Designing a minibinder for a Rotaria PDZ domain

A site that mixes exposed backbone, oily side chains and charged groups poses a chemical problem: a binder must cover the nonpolar surface while making up for the water it strips from polar atoms. Here the target is a PDZ domain-containing protein from Rotaria, possibly just one domain of it, and the binder has 65 residues. All structures and binding effects described here are computed, and none has been measured.

Target sequence: MCQELPTFDYKDHWQEEEIVLERSSNDNDTSLGFRIAGGNDQPFVENFTSIIVIHITENGLVDRDGRLKLYDIILRVNGVDYSNIKHQTAVRILKMSRNIVQLLIRRLVPQLIEVIELKYSNGN

Starting binder: QEEEEEEEEEESWKKDVEFFRRIVKFAMAIAIIMKDDRHTFTAEELKELRKRIVKRLARLRITQV

Structure prediction before any mutation:
Amino acid sequence: MCQELPTFDYKDHWQEEEIVLERSSNDNDTSLGFRIAGGNDQPFVENFTSIIVIHITENGLVDRDGRLKLYDIILRVNGVDYSNIKHQTAVRILKMSRNIVQLLIRRLVPQLIEVIELKYSNGN
Amino acid sequence: QEEEEEEEEEESWKKDVEFFRRIVKFAMAIAIIMKDDRHTFTAEELKELRKRIVKRLARLRITQV
């Protein structure tokens, strides 16, 4: 009864979305309302260096917008490539953004996490 | 007062057992997905992987933006 991981292509389990956030002109010093981990200098997982959303502040800007989700991978911010970037550089660019914040994100299909957990945690 | 509230908020999410379990679960999923398609993890490999992930996550910098 040994269950193996299903064979899958890494690319087939991701979706991409472009999200455009707006700050009012008087809110440019206000937090976007989420926390990030990762970067090429502090990988989230060995060899996985992406910038990843690990917390969304309740009732913050991102939460009220509703499109950014926990565990989204940030690929681009206002034209800047985030796929191979240091953590603090990523932080600085997000904090310095004003008015319009255009995000390209990649999202792992949530059902895949459940499938992996079932395959391995039910191994009696 | 404001510093205490901000500090409590940060420590609350880091000390939230449910939050930590979820981030470990997600990191495990990423690590498994990144391995060779044909690799089947043994119970011992998963236990070791989890230990490494927990150790790494405990040291990660997490930044509010």
């Amino acid at each position: 009864m040994c269950q193996e991981l299903p064979t899958f292509d890494y690319k087939d389990h991701w979706q991409e979305e472009e999200i455009v956030l707006e700050r009012s002109s008087n809110d440019n010093d206000t937090s976007l309302g989420f926390r990030i981990a990762g970067g090429n200098d502090q990988p989230f997982v060995e060899n996985f260096t992406s910038i990843i959303v690990i917390h969304i502040t309740e009732n913050g800007l991102v939460d009220r917008d509703g499109r950014l989700k926990l565990y989204d991978i940030i690929l681009r911010v206002n034209g800047v490539d985030y796929s191979n970037i240091k953590h603090q550089t990523a932080v600085r660019i997000l904090k310095m953004s004003r008015n319009i914040v255009q995000l390209l994100i990649r999202r792992l299909v949530p059902q895949l996490i459940e499938v992996i957990e079932l395959k391995y945690s039910n191994g009696n | 007062q404001e510093e205490e509230e901000e500090e409590e908020e940060e420590e609350s999410w880091k000390k939230d057992v449910e939050f930590f379990r979820r981030i470990v679960k997600f990191a495990m999923a990423i690590a498994i997905i990144m391995k060779d398609d044909r690799h089947t993890f043994t119970a011992e490999e998963l236990k070791e992987l989890r230990k490494r992930i927990v150790k790494r996550l405990a040291r990660l910098r997490i930044t509010q933006v």

The binder has three helices and a C-terminal tail that pairs with a target strand. Each trial makes replacements in the running best. Target residues are always marked as such, and all others are the binder's.

What does I30->A/A31->T/I32->F/F41->Q do? It comes out far behind in the prediction. I30 touches target W14, V45 and F48, whereas alanine reaches only the last. F32 largely gives up isoleucine's packing against target I116 and Y120, and Q41 loses the latter too. Thinner nonpolar packing is a likely cause, though no replacement is tested alone.

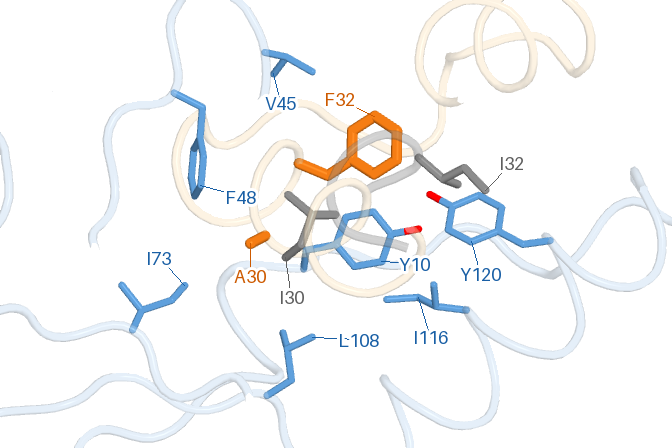
I30->A/I32->F near target V45, F48, I116 and Y120, with old side chains gray, new ones orange and target residues blue. Only one of the repeated predictions is pictured each time, with dashes for its possible hydrogen bonds; the text counts only contacts that most of the models share.

How does I33->K/L46->E fare? Predicted affinity is far lower, and the binder cannot be placed reliably. In the starting design, I33 lies among target Y10, L108, L112 and I116, and L46 rests on target Y120. Burying charge in these largely nonpolar surroundings is probably costly.

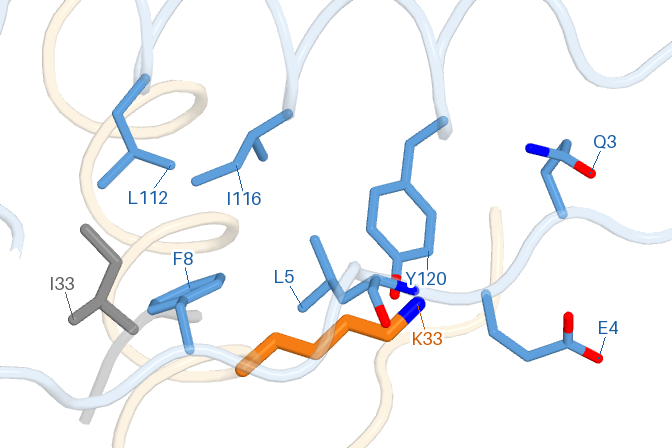
I33->K, overlaid on the earlier pose, near target F8, L112, I116 and Y120.

What follows from L60->I/I62->F in the tail? The pair is predicted to stabilize the complex and gives a new running best. I60 keeps leucine's contacts with target Q42 and F44. F62 still meets target R35 and I54, but also covers target A37 and forms a backbone hydrogen bond to target R35. The broader ring may fit this strand surface better, although either replacement could contribute.

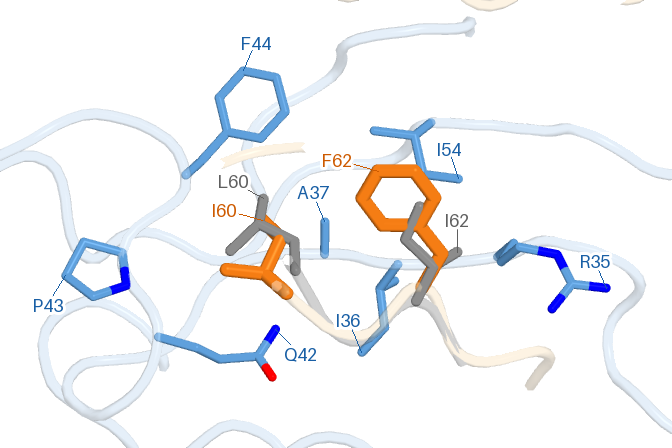
L60->I/I62->F with target R35, A37, Q42, F44 and I54.

Where does F19->Y/R22->V/A31->S/L57->Q land? It comes out behind the running best in the prediction. Y19 loses phenylalanine's hold on target I54 and H55, while V22 settles against target Y71 and Q57 adds a hydrogen bond to the backbone of target F44. The lost packing may outweigh these gains, but it could stem from the combination rather than from tyrosine itself.

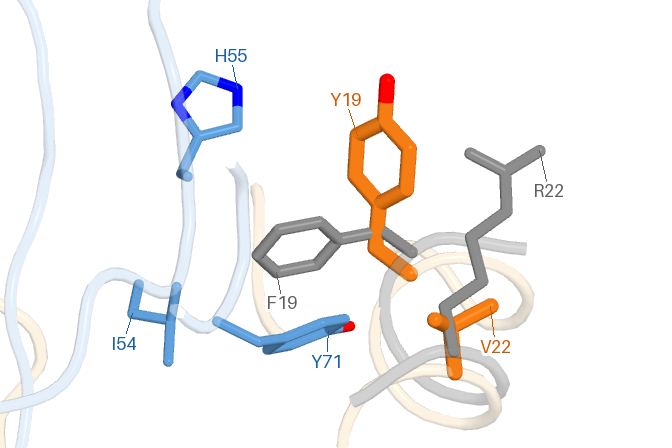
F19->Y/R22->V beside target I54, H55 and Y71.

What about E6->N/Q64->R? Predicted affinity is about the same, so neither is kept. Position 6 has no stable partner before or after. R64 trades glutamine's hydrogen bonds to target F34, R35 and T57 for packing against that arginine, which suggests that those bonds add little overall.

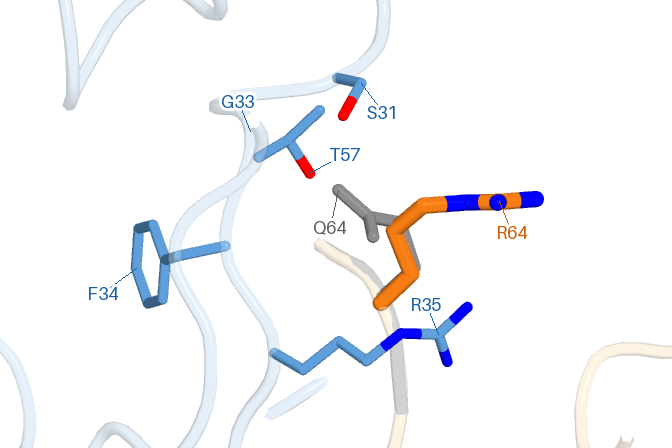
Q64->R near target F34, R35 and T57.

How does the complex respond to A29->F/A43->N? Its predicted stability is essentially unchanged. A29 only grazes the target, while F29 reaches target I113, I116 and E117. However, F26 loses target F44 and I113, and position 43 leaves target G123, so gains and losses may cancel.

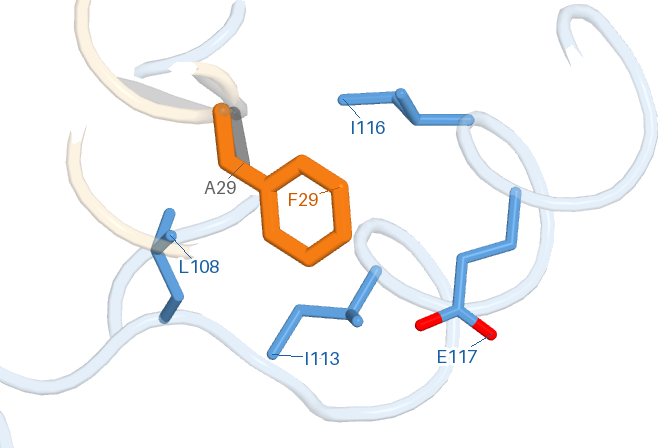
A29->F beside target I113, I116 and E117.

What happens with A27->V/V65->Y? It is predicted to destabilize the complex greatly. Position 27 touches target F44 either way. The terminal V65 sits in a pocket formed by target F34, I36, V91 and L94. Tyrosine gains hydrogen bonds to target R23 and S97, but loses target I36 and V91 and shifts the backbone pairing. Its ring may be too large for the pocket. V27 could also contribute, since nearby I23 and F26 both lose target F44.

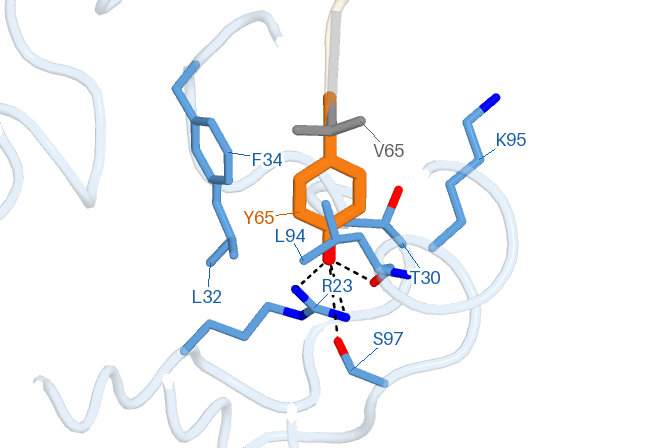
V65->Y among target R23, L32, F34, L94 and S97.

What is the effect of T40->V/T42->Q? It comes out level in the prediction. Both loop positions lie at the margin of the interface: before and after, residue 40 only brushes target Y120 and residue 42 has no lasting contact.

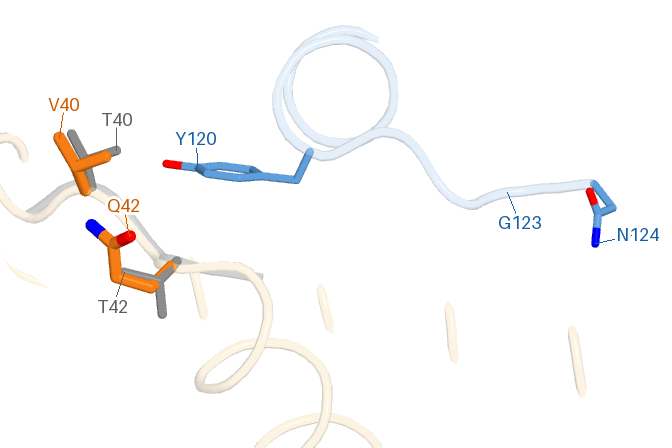
T40->V/T42->Q near target Y120, G123 and N124.

How does W13->L/F41->V compare? Predicted affinity is higher, and both replacements join the running best. W13 has no stable contact, whereas L13 lies against target R35 and H55, and E6 and E9 now form salt bridges with target R35. V41 gives up phenylalanine's packing on target Y120. The smaller leucine may let the acidic first helix approach the arginine, though this trial does not isolate it.

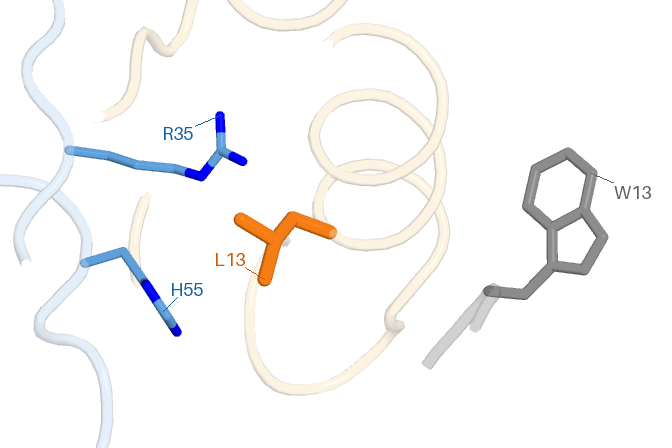
W13->L near target R35 and H55, with the old binder overlaid on the new pose.

What comes of V17->P/R22->K/F26->R/A29->I? The set comes out ahead in the prediction, and all four are carried forward. Position 17 stays off the target, 22 still skims target Y71, and 29 still meets target I116. R26 keeps target Y71 and L108 but loses target F44 and I52. Elsewhere, I30 trades target W14 for target F44, V41 picks up target Y120, and R56 regains target E46. These contacts do not clearly explain the gain.

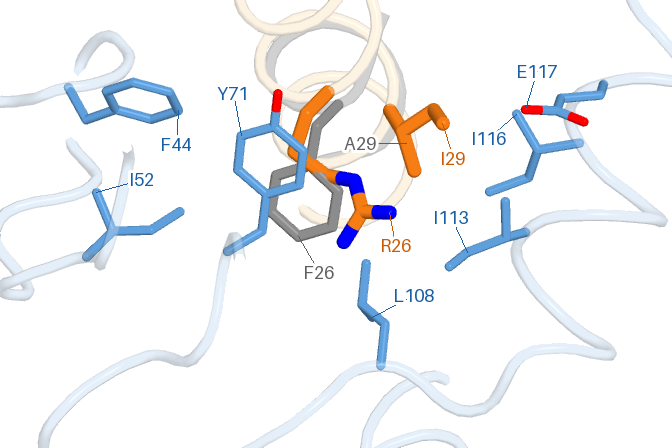
F26->R/A29->I with target F44, I52, Y71, L108 and I116.

What does E6->N/K55->A change? Predicted affinity holds about steady. N6 exchanges the salt bridge with target R35 for a backbone hydrogen bond, and position 55 remains without a partner. K25 also loses its salt bridge to target E117, so neither ion pair appears essential.

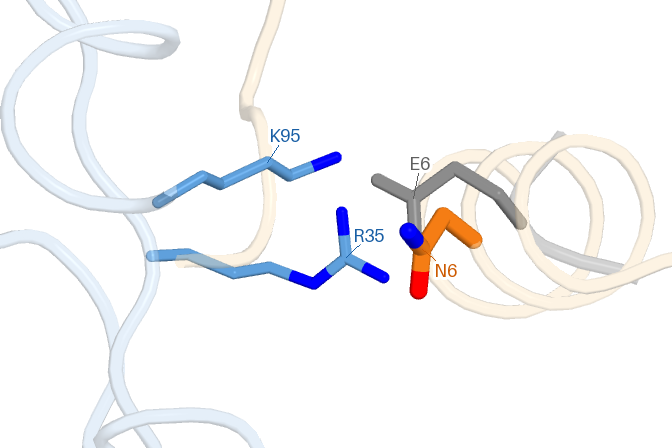
E6->N with target R35 and K95.

Where does R38->I/Q64->R leave the design? It is roughly tied with the running best in the prediction. Position 38, previously free, gains a backbone hydrogen bond to target Y120. R64 loses glutamine's hydrogen bonds to target S31 and T57 and brings a like charge near target R35. Arginines can stack despite their charges, which may soften the cost.

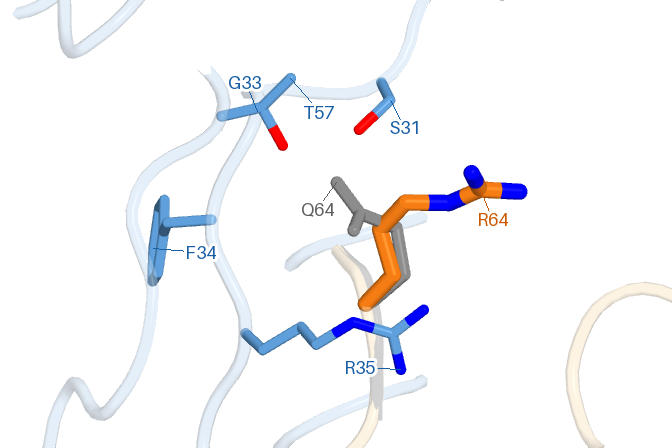
Q64->R beside target S31, R35 and T57.

And F19->Y/R38->I? Predicted stability hardly moves. Y19 keeps the ring contacts with target I54 and H55 and adds a hydrogen bond to the backbone of target I54, while I38 merely grazes target K119 and Y120. The new bond may only replace one made with water.

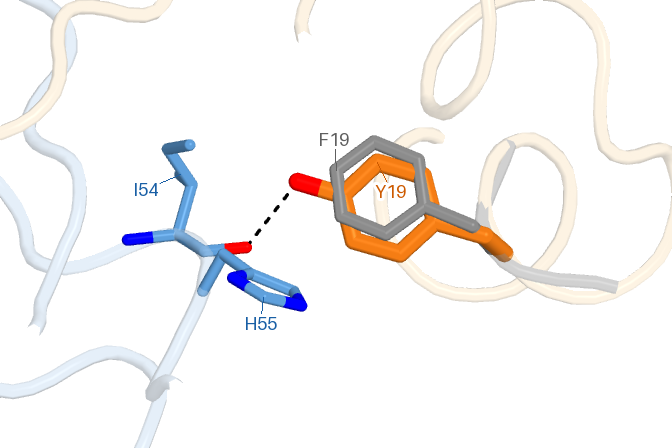
F19->Y beside target I54 and H55.

How does I33->V/L57->N turn out? It is about even in the prediction. V33 loses target I116 but retains target W14, L108 and L112, so a slightly smaller nonpolar residue seems sufficient. N57 stays against target F44, as leucine does, and adds a hydrogen bond to its backbone.

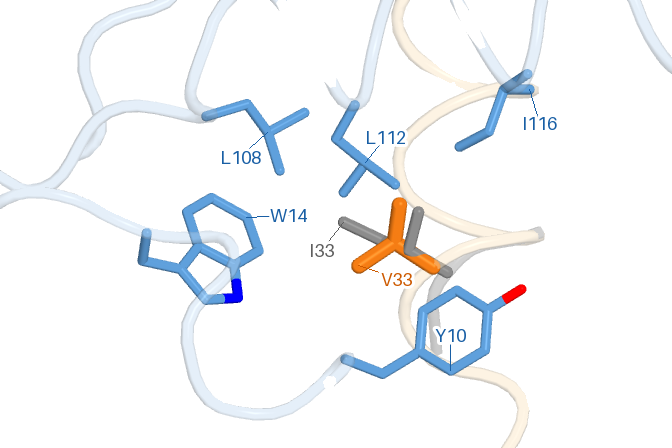
I33->V among target W14, L108, L112 and I116.

What results from I23->L/Q64->R? There is no appreciable change in predicted affinity. Leucine matches isoleucine's contacts with target F44 and I54. R64 again gives up the hydrogen bonds to target S31 and T57 while staying against target R35.

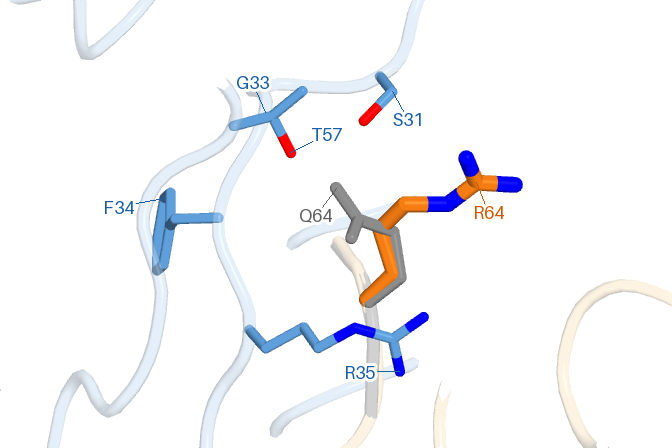
Q64->R with target S31, R35 and T57.

What do E6->N/F19->Y do together? The pair comes out level in the prediction. N6 swaps its salt bridge for a backbone hydrogen bond to target R35. Y19 bonds to the backbone of target I54 but loses its ring packing, and L13 slips off target R35. The new polar contacts may offset these losses.

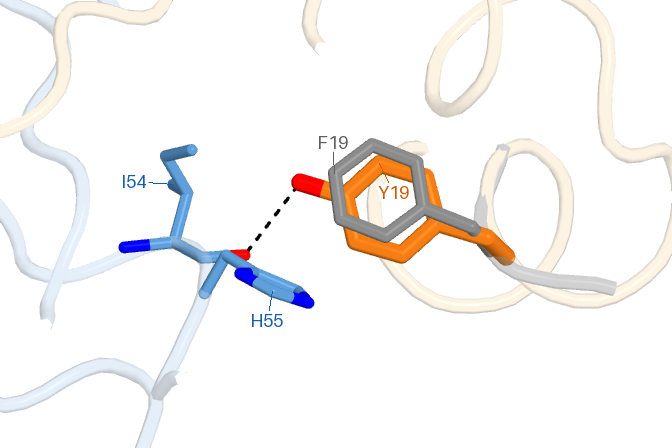
F19->Y near target I54 and H55.

How does E6->D/I33->V/T40->N/Q64->R fare? Predicted affinity is about the same, and the running best stands. D6 preserves the salt bridge to target R35, V33 trades target I116 for target H13, and N40 stays peripheral. R64 loses glutamine's hydrogen bonds and sits beside target R35, with no evident net cost.

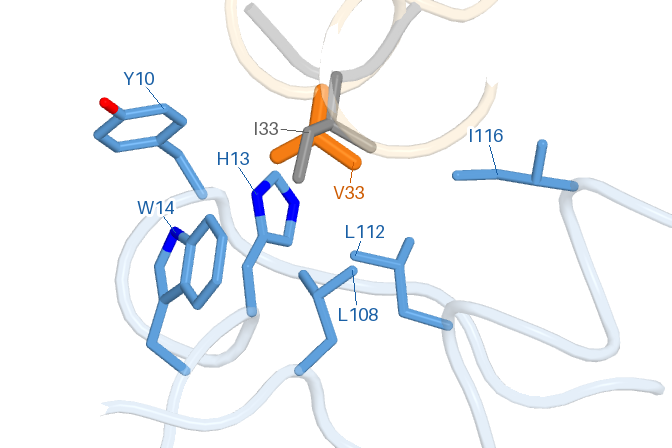
I33->V with target H13, W14, L108, L112 and I116.

The best design overall carries W13->L/V17->P/R22->K/F26->R/A29->I/F41->V/L60->I/I62->F. It comes out far ahead of the start in the prediction, with a confidently modelled interface.

Final binder: QEEEEEEEEEESLKKDPEFFRKIVKRAMIIAIIMKDDRHTVTAEELKELRKRIVKRLARIRFTQV

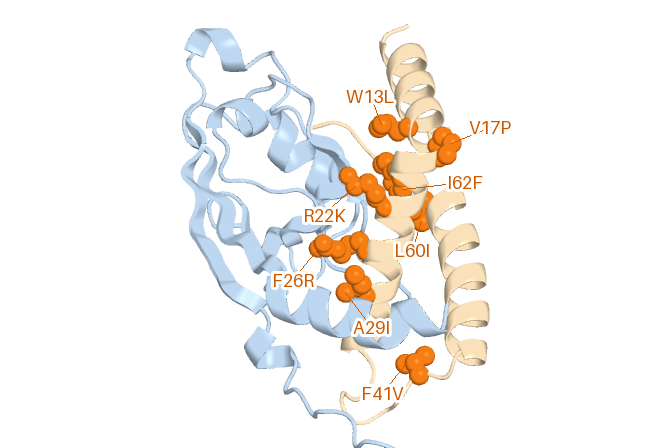
The final complex, with the target pale blue, the binder pale orange and side chains that differ from the start as orange spheres.

The predictions favor a tail that pairs its backbone with the target strand through T63 and V65 and ends in a compact nonpolar side chain. Isoleucine at 60 and an aromatic ring at 62 are favored as a pair. In the first helix, the preferred design has leucine at 13, introduced together with V41, and acidic residues facing target R35, although the charge at 6 is dispensable.

Along the second helix, the predictions favor nonpolar side chains at 23, 30, 32 and 33, covering the target surface from F44 and F48 to L112, I116 and Y120. Position 19 can take phenylalanine or, in the final design, tyrosine. Position 26 accepts arginine, and 64 takes glutamine or arginine. The changes to avoid, each seen only in combination, are charges at 33 and 46, alanine at 30 with phenylalanine at 32, and a bulky terminal residue alongside valine at 27.